The target is a probable molybdenum cofactor guanylyltransferase from a Candidatus Bathyarchaeota archaeon.

Target sequence: MLTVSVIVLAGGSSRRLGKNKALVELAGRPLVLHVLERVEGLSNDIIVVVSSREQKSVLKGILSEHVRLIVDEERGKCPLVGALTGFKAAENRYSLLLSCDTPFLSRAILLFLIDLSVGVDAVVPRWPNEYVEPLQAVYKTKSAYLASLRALRDNRRDMRSMINFLGRVRYVSTLVLEKIDPGLATFLNVNTEEDLKVAELLLDRKVLDGSDRYVWFR

Starting minibinder sequence: MSLAERIAILSRLARKGLRQLPPGRVVLAPAEFDDEDETITFIFEVERDGRLIIIRITFPYDEQ

All structures and effects described here come from computation, not from experiment.

The first mutant changes the binder's Ser11 to Leu and Val26 to Gln, and it ranks far worse than the starting design. Leu11, in the first helix, lies against the target's Phe112 just as the serine does. Gln26, in the first strand, keeps the backbone hydrogen bonds to the target's Val169 and Tyr171 and adds a hydrogen bond to Arg170. The contacts do not explain the drop, although glutamine favors a strand less than valine does. The starting sequence remains the working design.

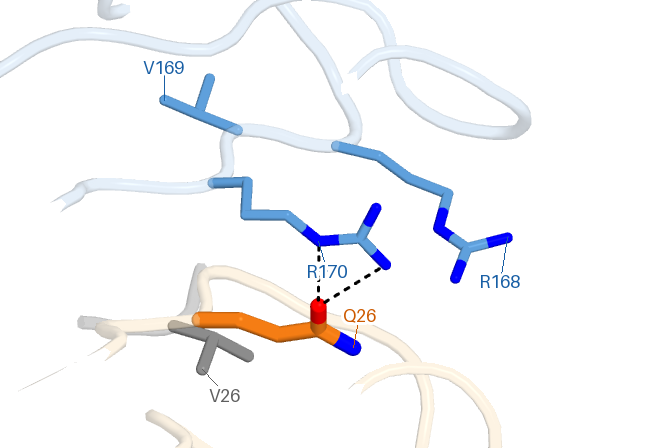
Val26 to Gln beside the target's Arg168, Val169 and Arg170, with the old side chain in gray, the new one in orange and target residues in blue. These views use one predicted model apiece and draw its polar contacts as dashes; the text counts only contacts that most of the models share.

Pro30 to Gly together with Arg56 to Pro ranks far better. Pro30, in the first strand, rests on the target's Leu175, whereas the glycine only grazes Val176. Nearby, the binder's Ala31 now packs against Val176 and its Leu28 reaches Phe112, while its Arg25 gives up backbone partners at Ile163 and Leu166 and settles on Tyr171. Position 56, in the third strand, has no lasting target contact either way. Removing the rigid proline may let the first strand fit the hydrophobic surface more closely, though Pro56 could also contribute. Both substitutions enter the working design.

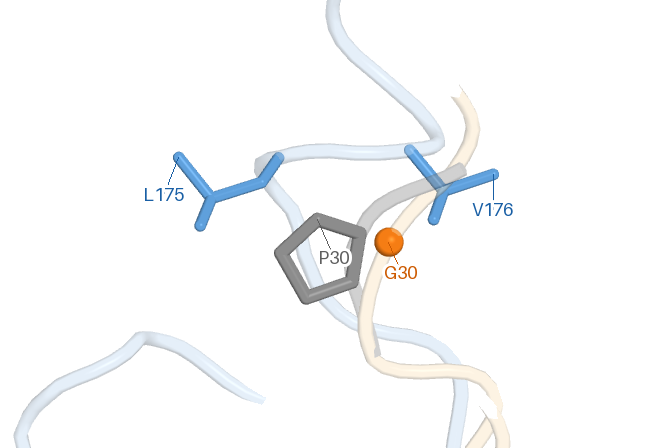
Pro30 to Gly, shown with the target's Leu175 and Val176.

With Gly30 to Pro and Ile53 to Met, predicted affinity is much lower. The proline returns to the target's Leu175, the binder's Ala31 loses Val176, and its Arg25 leaves Tyr171 for the region around Leu166. Neither residue at position 53 engages the target. Since Pro56 is still present, this reversal suggests that glycine at 30 matters, although Met53 clouds the comparison. Gly30 and Ile53 stay.

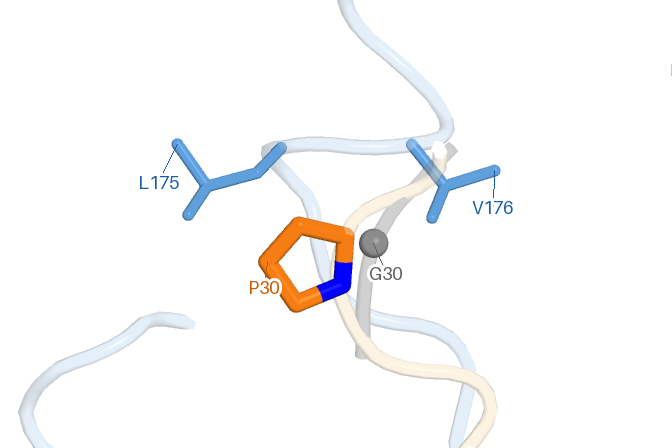
Gly30 to Pro near the target's Leu175 and Val176.

The next mutant combines Arg25 to Leu with Leu28 to Lys. It ranks far worse, and no reliable bound structure emerges. In the working design, Arg25 lies on the target's Tyr171, while Leu28 sits among Phe112, Val172 and Val176 and pairs its backbone with Tyr171 and Ser173. A charged lysine would probably be costly to bury in that nonpolar patch, but its effect cannot be separated from the loss of Arg25. Neither substitution is kept.

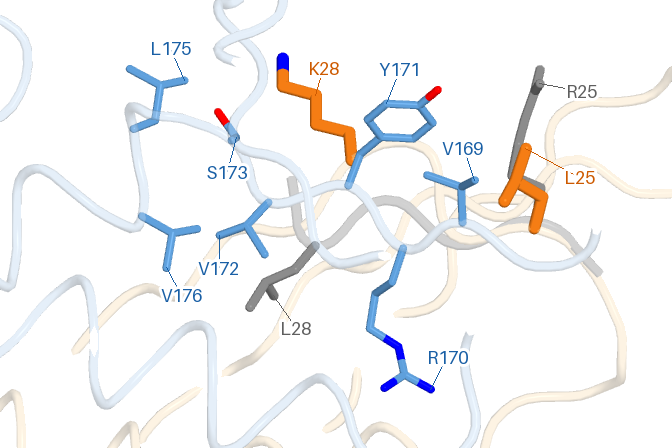
Leu28 to Lys and Arg25 to Leu, laid onto the earlier design's pose beside target residues Val169 to Ser173, Leu175 and Val176.

Changing Pro22 to Thr and Gly30 to Asp also gives a far worse ranking, with the binder's placement left uncertain. Pro22 is a loop residue without a stable target contact, and Gly30 lies just within reach of the target's Val176. Aspartate would bring both bulk and charge to this hydrophobic spot, and threonine may loosen the loop. The pair is discarded.

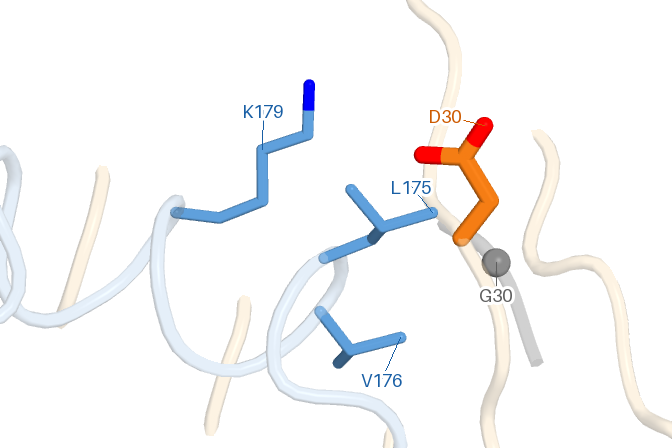
Gly30 to Asp, laid onto the earlier design's pose near the target's Leu175, Val176 and Lys179.

Predicted affinity is higher with Ser11 to Arg and Leu18 to Ile, both in the first helix. Where serine touches the target's Phe112, arginine packs on Leu111 and forms a salt bridge with Asp115. Its long nonpolar stem and charged tip seem well suited to a place where hydrophobic and acidic residues meet. Ile18 keeps the leucine's contacts with Leu116 and Arg170.

Other contacts along the helix shift too. The binder's Leu3 gains Ile180 and Pro182 and its Ile7 gains Ala108, while its Leu10 leaves Phe112 and Val176 and its Arg15 leaves Asp115. Arg11 is the likelier source of the gain, but it is not tested alone. The working design now carries Arg11 and Ile18 as well as Gly30 and Pro56.

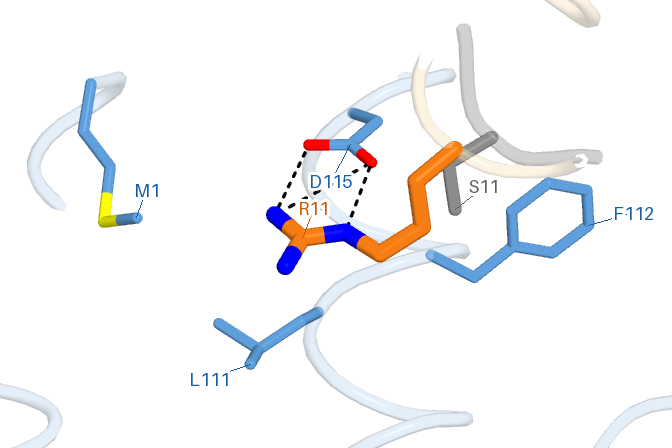
Ser11 to Arg among the target's Met1, Leu111, Phe112 and Asp115.

A mutant with Leu3 to Gly and Arg11 to Gly ranks worse. Position 3 loses its packing on the target's Ile180, Pro182 and Arg213. Gly11 only brushes Phe112 and Asp115, with no salt bridge. The binder's Leu10 and Arg15 recover their earlier contacts, apparently without making up the difference, and glycines may also destabilize the helix. Leu3 and Arg11 are retained.

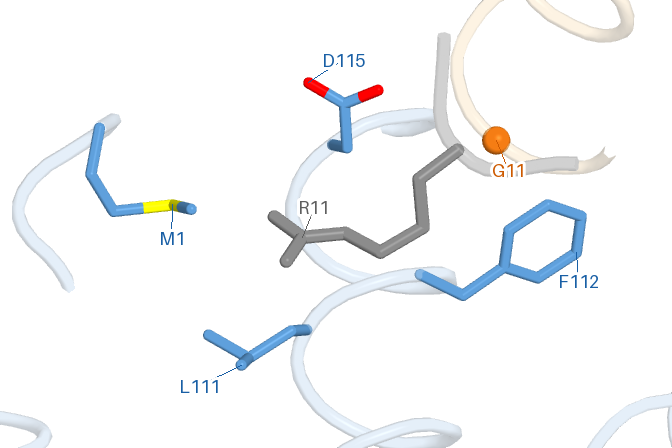
Arg11 to Gly, shown with the target's Met1, Leu111, Phe112 and Asp115.

Leu10 to Phe paired with Leu28 to Ile lowers predicted affinity sharply. The leucine at 10 touches the target's Ile180, and the phenylalanine extends this to Phe112, Val176 and Lys179. Ile28 keeps the backbone pairing and the packing on Val172 and Val176, but exchanges Phe112 for Leu116. A wider set of contacts need not mean a better fit: the ring may crowd the interface, or the early branch of isoleucine may fill the patch less well. Both leucines stay.

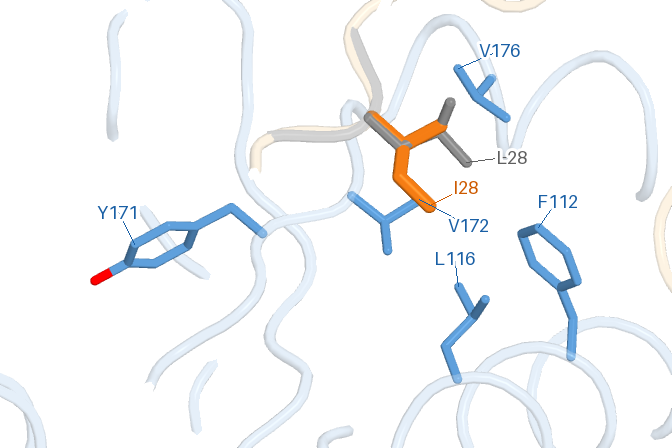
Leu28 to Ile beside the target's Phe112, Leu116, Tyr171, Val172 and Val176.

The ranking is about the same after Leu28 to Met and Ala29 to Lys. Methionine preserves the leucine's backbone bonds and its packing on the target's Phe112, Val172 and Val176, and it also reaches Leu116. A flexible hydrophobic side chain thus appears acceptable here. Ala29 only skims Ser173, Leu175 and Val176, whereas Lys29 brings its positive charge near the target's Arg126. Each change may be neutral, or a gain may cancel a penalty. The working design is unchanged.

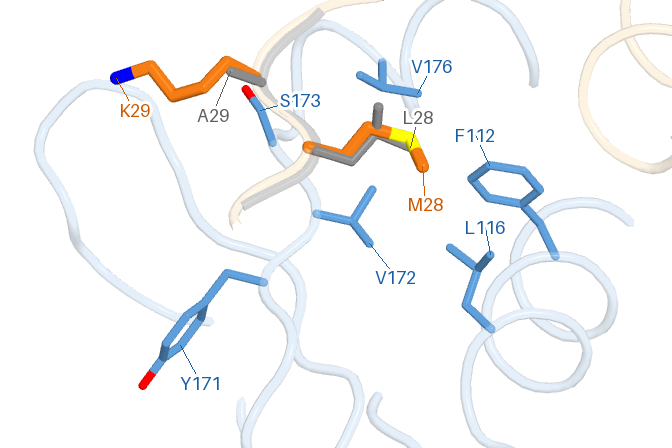
Leu28 to Met and Ala29 to Lys, with the target's Phe112, Leu116, Tyr171, Val172, Ser173 and Val176.

Substituting Ala14 to Leu and Phe33 to Asp produces a far worse ranking and no dependable model of the complex. In the working design, Ala14 in the helix faces the target's Phe112, and Phe33 in the first strand lies against Lys179. Leucine may be too large for the space at 14. Aspartate could in principle pair with the lysine, but it removes a broad nonpolar surface that may also support the binder's fold. Neither is carried forward.

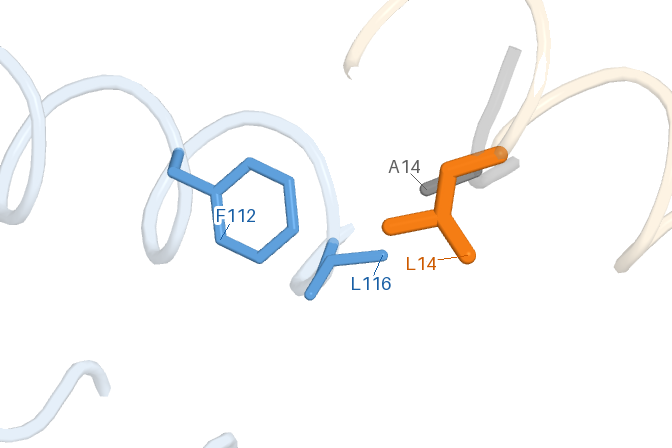
Ala14 to Leu next to the target's Phe112 and Leu116.

Ala4 to Pro with Glu32 to Asp leaves predicted affinity essentially level. Position 4 makes no persistent target contact, and it lies near the start of the helix, where proline is often tolerated. Glu32 forms a salt bridge with the target's Lys179 that the shorter aspartate does not maintain, and the binder's Arg25 also slips off Tyr171. This suggests that neither contact is essential. Ala4 and Glu32 remain.

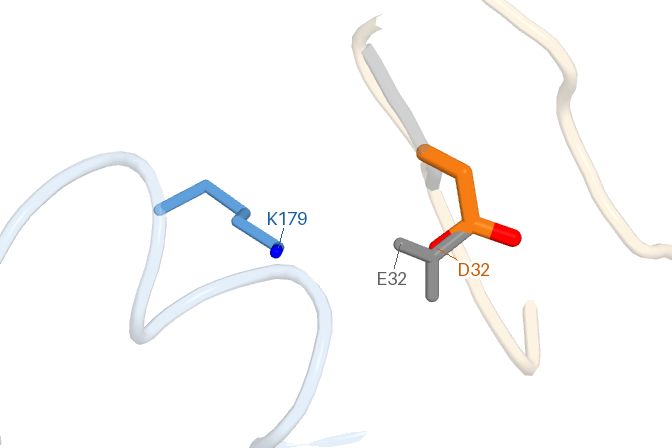
Glu32 to Asp, shown with the target's Lys179.

The mutant carrying Leu10 to Val and Ala14 to Phe ranks far worse. Val10 touches the target's Phe112 in place of Ile180. Phe14 spreads beyond the alanine's contact with Phe112 to Asp115 and Leu116, while the binder's Arg11 loses Leu111 and its Val26 loses Arg170. The ring may be wedging the helix out of position, which would agree with the Leu14 result, though valine is also a poorer helix former than leucine. Both substitutions are dropped.

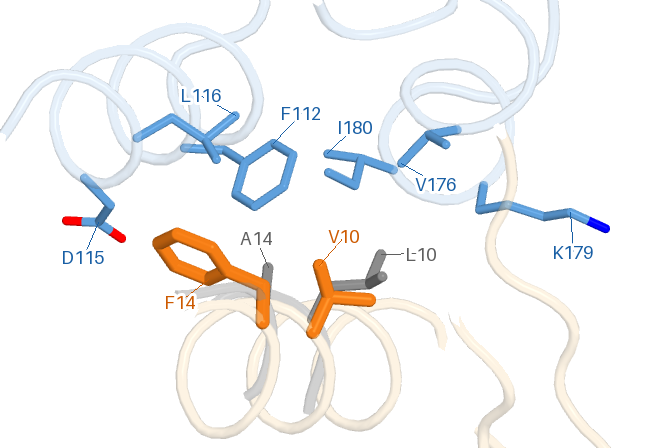
Ala14 to Phe and Leu10 to Val, with the target's Phe112, Asp115, Leu116, Val176, Lys179 and Ile180.

For Arg11 to Met with Leu28 to Asn, predicted affinity is far lower and the binding pose is uncertain. Methionine cannot reproduce the arginine's salt bridge to the target's Asp115. Asparagine would put a short polar group where leucine meets Phe112, Val172 and Val176. As with Lys28, a mismatch with this nonpolar patch is a plausible cause, but the accompanying change shares the suspicion. The working design stands.

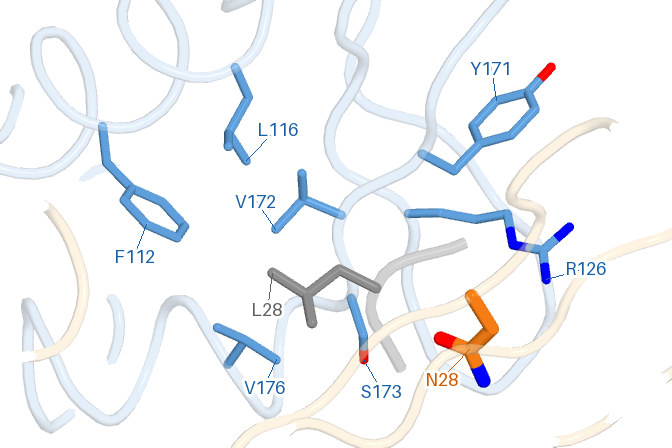
Leu28 to Asn, laid onto the earlier design's pose among the target's Phe112, Leu116, Arg126, Tyr171, Val172, Ser173 and Val176.

Ile40 to Leu and Phe42 to Leu make no clear difference to the ranking. Both positions are in the binder's second strand and have no regular contact with the target before or after. Helix contacts rearrange: Leu10 gains the target's Phe112 and Val176, Arg11 gains Phe112, and Leu3 loses Ile180 and Pro182. These shifts may roughly balance, and the original residues are kept.

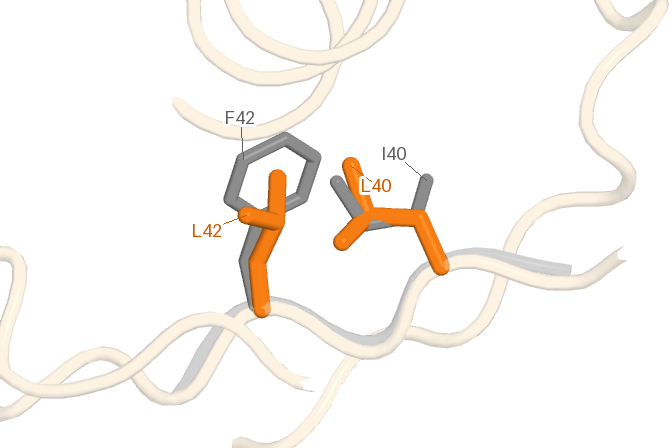
Ile40 to Leu and Phe42 to Leu, with no target residue close enough to be drawn.

With Ile18 to Ala and Ala29 to Gly, the design again ranks about the same. Ala18 still touches the target's Arg170 but no longer reaches Leu116, and Gly29 skims the same residues as the alanine. The binder's Gly24 and Arg25 gain hydrogen bonds to the target's backbone at Val169, Ile163 and Asn164, while Arg25 and Val26 lose some packing. Bulk at 18 seems dispensable, at least with this possible compensation. The mutant is not adopted.

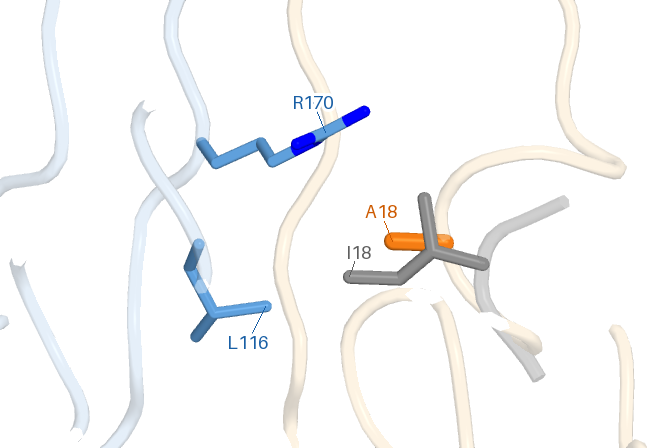
Ile18 to Ala beside the target's Leu116 and Arg170.

Leu3 to Gln combined with Arg11 to Trp gives lower predicted affinity. Gln3 keeps the target's Pro182 but exchanges packing on Ile180 and Arg213 for hydrogen bonds to the backbone of Lys179 and Ile180. Trp11 covers Leu111 and Phe112, leaving the binder's Arg15 to form the salt bridge with Asp115. These new interactions apparently do not replace what Leu3 and Arg11 provide together, so both stay.

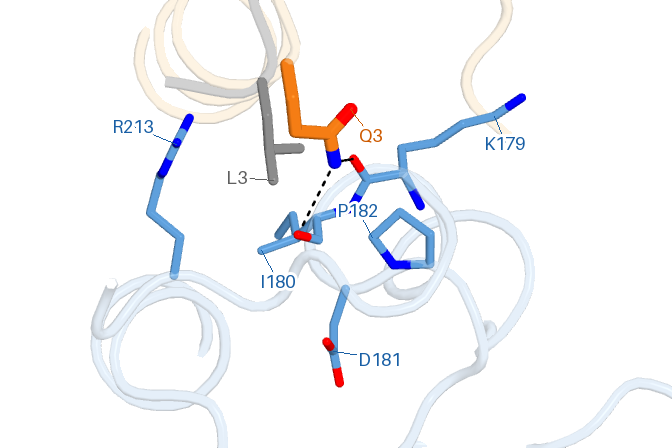
Leu3 to Gln near the target's Lys179, Ile180, Asp181, Pro182 and Arg213.

The best design overall carries Ser11 to Arg, Leu18 to Ile, Pro30 to Gly and Arg56 to Pro. It ranks far better than the start, and its interface is predicted with confidence.

Final sequence: MSLAERIAILRRLARKGIRQLPPGRVVLAGAEFDDEDETITFIFEVERDGRLIIIPITFPYDEQ

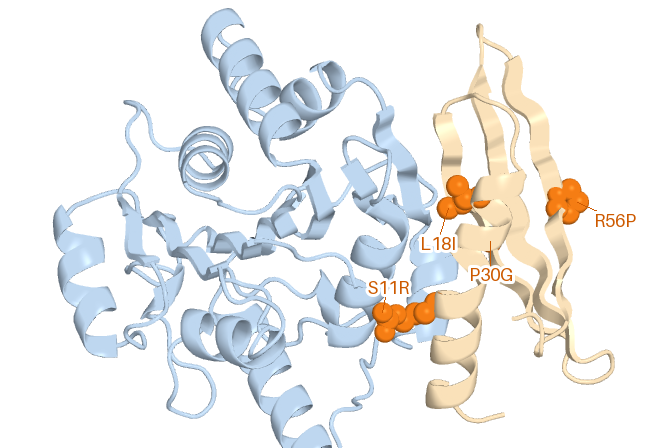
The whole final complex, with the target in pale blue, the binder in pale orange and side chains that differ from the start as orange spheres.

The predictions favor a binder that pairs a strand with the target's backbone at Tyr171 and Ser173 and lays a helix across the neighboring hydrophobic surface. Because every mutant changes two residues, preferences at single positions remain inferences. On the binder's strand, position 28 suits leucine, or possibly methionine, against the target's Phe112, Val172 and Val176. Glycine is favored at 30, with Val26 and Phe33 best left in place. On the helix, the favored set is leucine at 3 and 10 near the target's Ile180, arginine at 11 to span Leu111 and Asp115, and a small alanine at 14 facing Phe112.

The binder's positions 4, 18, 29, 32, 40 and 42 appear more forgiving. The predictions argue against polar or charged residues at 28, proline or aspartate at 30, large side chains at 14, and giving up Arg11. They also discourage adding bulk simply to touch more of the target, since the mutants with phenylalanine at 10 or 14 reach further yet rank far worse.